The target is a TfoX/Sxy family protein from Actinomycetota, or possibly one domain of it.

Target sequence: MAYDEKLADRVREELGARKNIDEIKMFGGLCFTLNGNMACGVRKDGLLVRVAVDEFEQLLKQPGAHTMDMMAGRTPKGFIVVDGASVSTKPTLKKWVARGVAMAAAMPPKAKGKAKVKKKK

Starting nanobody (VHH): QVQLQESGGGLVQAGGSLRLSCAASGSTGGILSMGWYRQAPGKQRELLASIIGKTRTDYADSVKDRFTISRDNAKNTVYLQINSLKPEDTAVYYCNSEPLEDGGDFLQYWGQGTQVTVSS

The site is a hydrophobic patch formed by target M26, F27, M68, M70, M71 and F79, with charged R43, R50, D69 and K110 nearby. The binder's CDR1 and CDR2 meet the loop around target M71, while CDR3 reaches target M26 and F27. Numbering is sequential along each chain and follows no antibody scheme. All structures and binding outcomes here are computed; nothing is measured.

## Step 1: F106I

F106I in CDR3 leaves predicted binding about the same. The phenylalanine rests against target F27, M68, M70 and F79, whereas isoleucine meets target M26 and M38. Binder S33, Y37 and L47 take up contact with target F27, perhaps compensating. The starting design remains the running best.

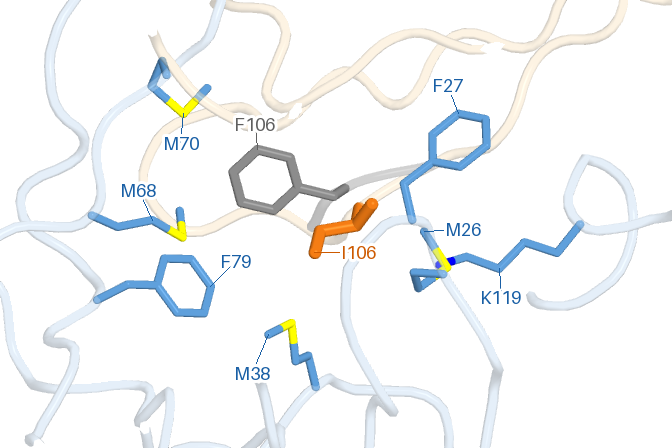
F106I among target M26, F27, M38, M68, M70 and F79, with the old side chain gray, the new one orange and target residues blue. Dashes in these pictures mark polar contacts in a single prediction; the discussion ignores those that don't recur across predictions.

## Step 2: G53M

G53M in CDR2 is predicted to weaken binding and is dropped. Glycine only skims target D69, M70 and M71; methionine presses against target R43, M68 and D69. Despite the added contact, this spot may need glycine's small size or flexibility.

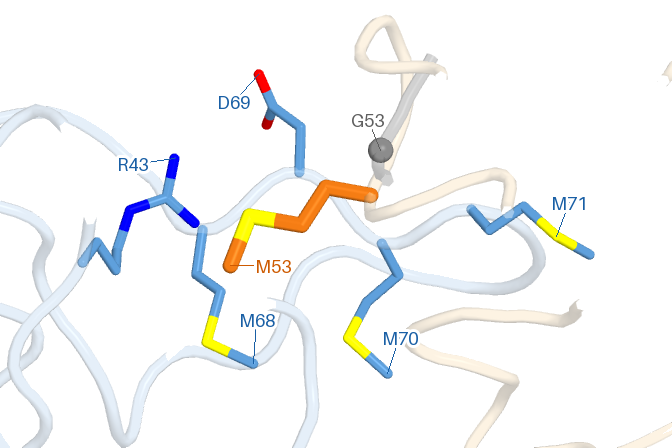
G53M beside target R43, M68, D69, M70 and M71.

## Step 3: S33N and I51T

Together, S33N in CDR1 and I51T in CDR2 underperform badly in silico. Position 33 makes little contact either way, but the smaller, polar threonine gives up isoleucine's packing against target M71. Binder framework R71 also loses its packing and hydrogen bond to that methionine. A loosened pocket is plausible, though neither substitution is tested alone.

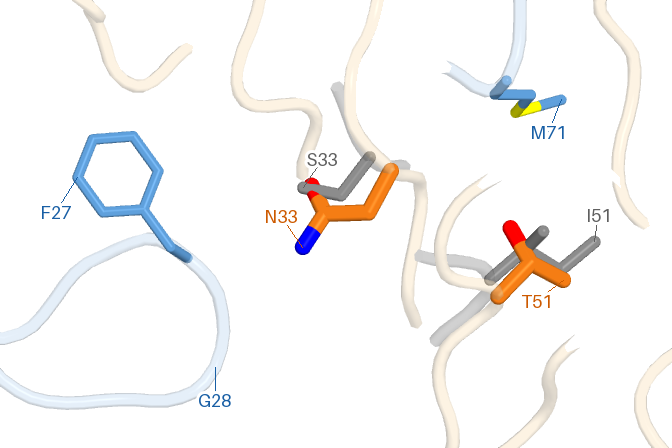
S33N and I51T near target F27, G28 and M71.

## Step 4: E98M

E98M in CDR3 makes little difference to predicted binding and is not kept. Both side chains lie against target M26. Methionine trades glutamate's hydrogen bond to the target F27 backbone for nonpolar contact with that residue, apparently an even exchange.

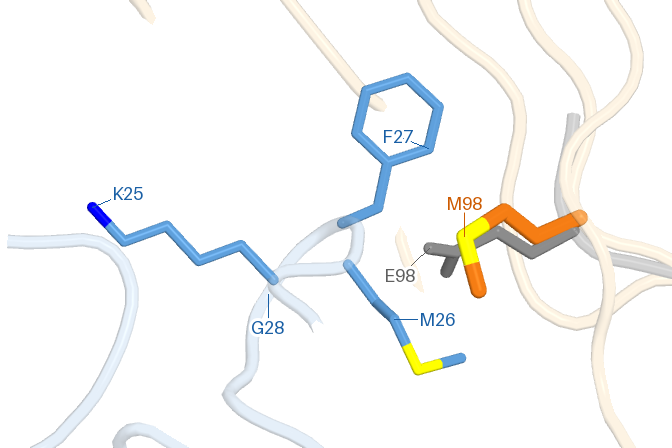
E98M beside target K25, M26, F27 and G28.

## Step 5: L32K and Y109Q

L32K in CDR1 with Y109Q in CDR3 is expected to hurt severely, and no reliable pose emerges. Binder L32 sits among target F27, M68 and M70, while binder Y109 has no consistent contact. Burying a charge in that patch is a likely cost, but the two effects cannot be separated.

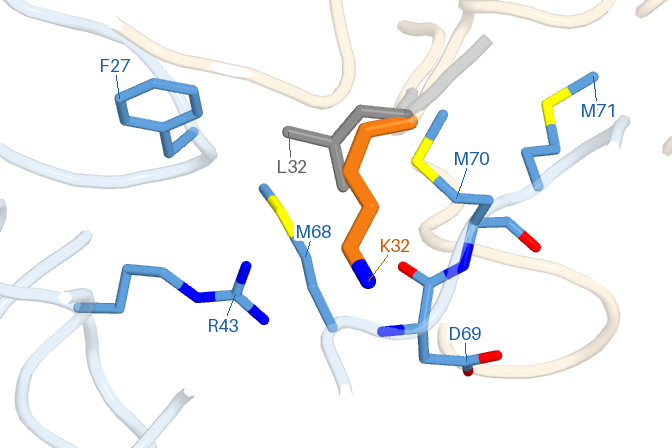
L32K overlaid on the earlier pose, near target F27, M68, M70 and M71.

## Step 6: I31K

With I31K in CDR1, the binder is predicted to bind far more weakly and cannot be placed with confidence. Binder I31 hydrogen-bonds to target M71 and A72, backbone to backbone. Lysine could in principle do the same, so these contacts do not explain the loss.

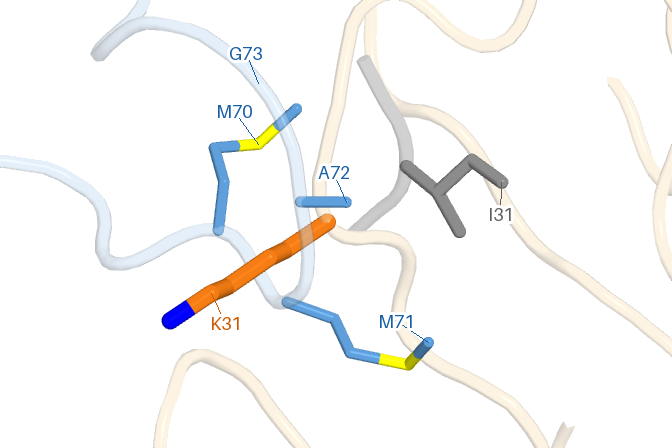
I31K overlaid on the earlier pose, near target M70, M71, A72 and G73.

## Step 7: K54P and G104R

K54P in CDR2 with G104R in CDR3 is predicted to strengthen binding, and both enter the running best. Proline stays against target D69 but, lacking a backbone NH, loses the hydrogen bond. Arginine keeps the backbone hydrogen bond to target R50, although it brings like charges together. Binder S33, Y37 and L47 replace L32 against target F27, and CDR1 loses some backbone bonding. Proline may stiffen its loop usefully, but the gain belongs to the pair.

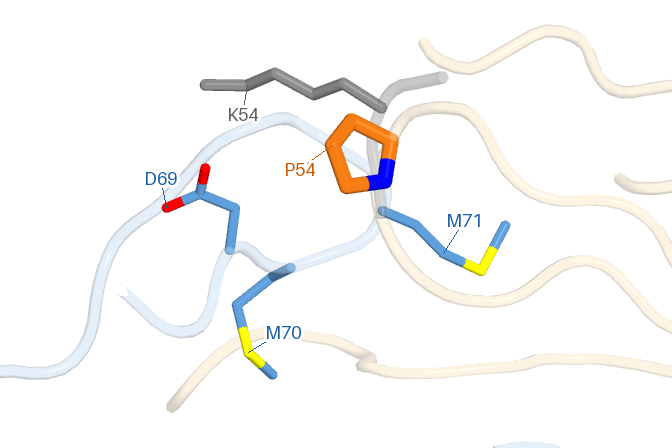
K54P beside target D69, M70 and M71.

## Step 8: R56D

R56D in CDR2 is predicted to weaken binding sharply. In the running best, the arginine lies along target K44 and hydrogen-bonds to the target A2 backbone. Aspartate forms a salt bridge with K44 instead, which seems a poor replacement for arginine's reach and hydrogen bonding.

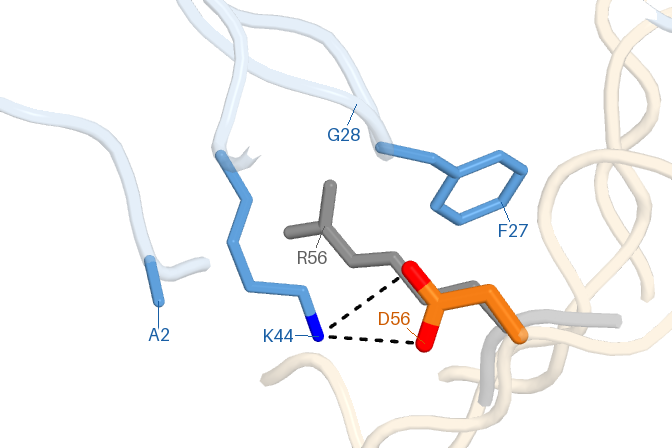
R56D near target A2, F27, G28 and K44.

## Step 9: E101Y

E101Y in CDR3 underperforms by a wide margin in silico. Neither residue touches the target consistently, yet binder R104 loses its hydrogen bond to target R50, and binder F106 loses target M68. The effect may be indirect, through the loop's shape or charge.

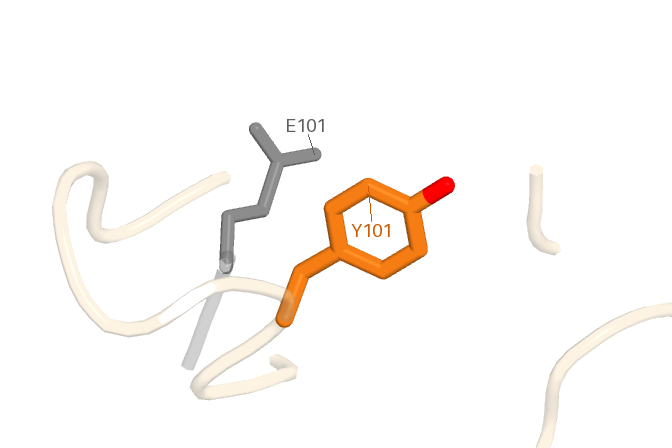
E101Y, with no target residue close enough to draw.

## Step 10: G53Y

G53Y in CDR2 is expected to hurt greatly. Glycine's light contact with target D69, M70 and M71 gives way to a complex with no dependable pose. Taken with G53M, this suggests that the position tolerates bulk poorly.

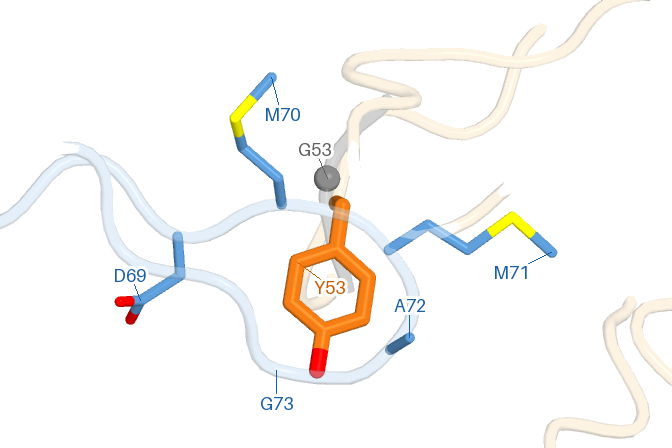
G53Y beside the target loop from D69 to G73.

## Step 11: G29I, I31Y and D105G

A variant combining G29I and I31Y in CDR1 with D105G in CDR3 is predicted to bind much more weakly, and its placement is uncertain. In the running best, G29 grazes target M70 and R74, I31 pairs with the target M71 backbone, and D105 forms a salt bridge with target K110. Crowding in CDR1, the lost charge or both could be responsible.

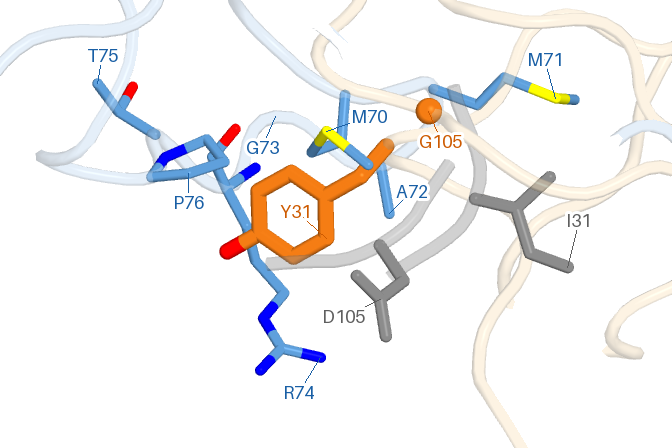
D105G and I31Y overlaid on the earlier pose, with target residues M70 to P76.

## Step 12: G29E and R56L

G29E in CDR1 with R56L in CDR2 strongly underperforms in silico. Position 29 stays at the fringe, near target R74. Leucine meets target D22 and I24 in place of arginine's partners, A2 and K44. The binder shifts, and its F106 leaves target M38 and F79. This fits a preference for arginine at 56, without isolating it.

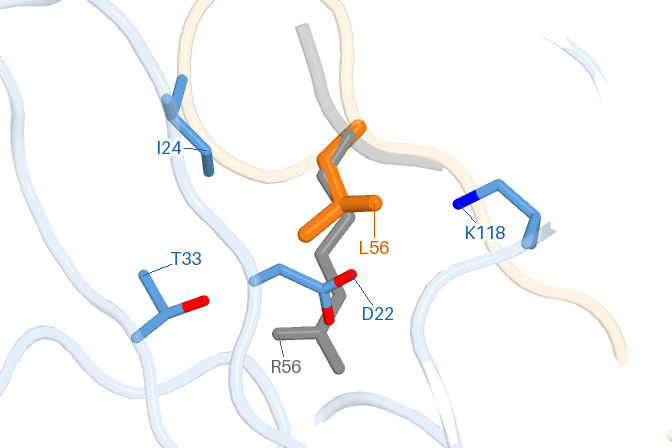
R56L near target D22, I24, T33 and K118, with the old binder overlaid on the new pose.

## Step 13: L32A, S33T and Q108R

L32A and S33T in CDR1, with Q108R in CDR3, are predicted to weaken binding greatly, leaving no trustworthy pose. Beforehand, binder L32 contacts target M68 and M70, binder S33 contacts target F27, and binder Q108 lies loosely near target K25 and K116. Lost hydrophobic surface and charge repulsion are both possible causes.

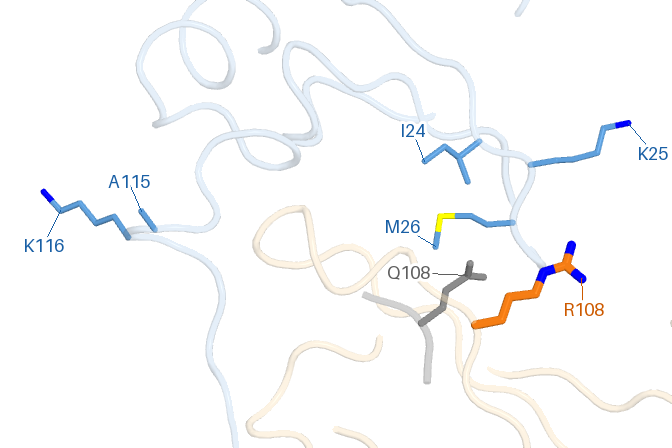
Q108R near target I24, K25, M26, A115 and K116.

## Step 14: L32F and M34Q

The CDR1 pair L32F and M34Q is expected to hurt severely. Phenylalanine keeps target M68 and M70 and adds F27, while glutamine stays against target M71. However, the binder moves, and its S33, Y37 and L47 lose target F27. The ring may be too large, or glutamine too polar a partner for methionine.

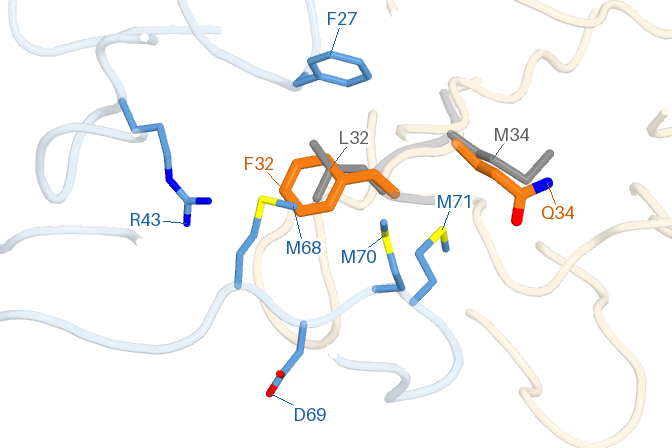
L32F and M34Q near target F27, M68, M70 and M71.

## Step 15: L32V, I52T and P99L

L32V in CDR1, I52T in CDR2 and P99L in CDR3 together outperform the running best in silico, and all are carried forward. Valine eases away from target M68 and M70, threonine gives up target F27 and G28 and just brushes R43, and position 99 has no stable contact either way. Binder D58 replaces R56 against target K44, and binder L107 reaches target K116. The substituted residues' own contacts do not explain the gain.

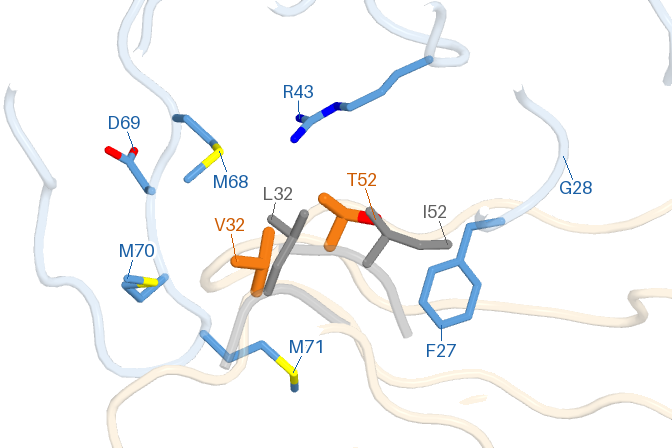
L32V and I52T near target F27, G28, R43, M68 and M70.

## Step 16: G30N

With G30N in CDR1, the design is predicted to bind more tightly and becomes the running best. Glycine only grazes target M70, whereas asparagine hydrogen-bonds to target R74, and binder V32 settles against target M70. An amide is a natural partner for arginine and may steady this edge of the interface.

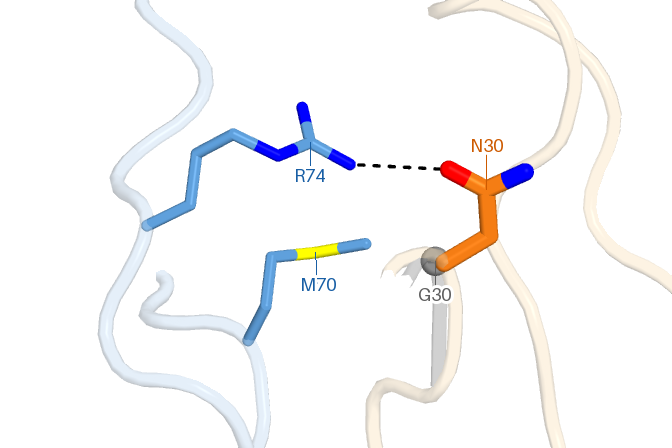
G30N beside target M70 and R74.

## Final design

The overall best carries G30N, L32V, I52T, K54P, P99L and G104R. It is predicted to bind far more tightly than the start, with a confidently modelled interface.

Final sequence: QVQLQESGGGLVQAGGSLRLSCAASGSTGNIVSMGWYRQAPGKQRELLASITGPTRTDYADSVKDRFTISRDNAKNTVYLQINSLKPEDTAVYYCNSELLEDGRDFLQYWGQGTQVTVSS

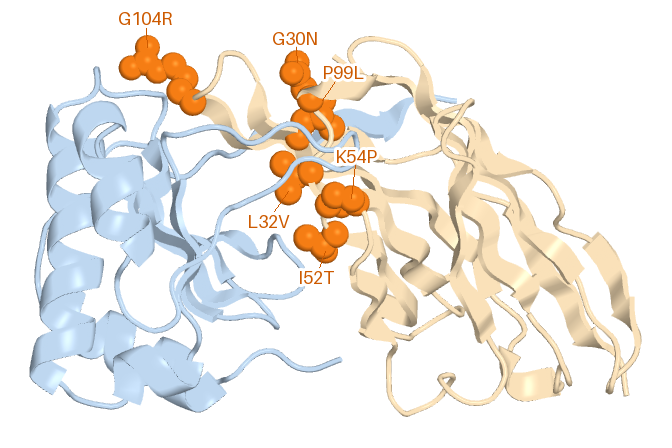
The final complex, with the target pale blue, the binder pale orange and side chains that differ from the start as orange spheres.

## What this target wants

The predictions favor a hydrophobic core with a polar rim. Binder I31, M34, I51 and R71 surround target M71, with I31 and R71 also bonding to its backbone. Binder V32, L100 and F106 cover the adjoining methionines and phenylalanines. A medium aliphatic side chain appears to suit binder position 32, while 106 accepts isoleucine and 98 accepts methionine.

At the rim, the favored design pairs binder N30 with target R74, binder R56 with target D45, and binder D105 with target K110. Binder V32, T52, P54, L99 and R104 are supported only in combinations.

The predictions disfavor bulk at binder position 53, lysine at 31, aspartate at 56 and tyrosine at 101. Combined substitutions argue, less firmly, against polar or charged side chains at binder positions 32, 34 and 51.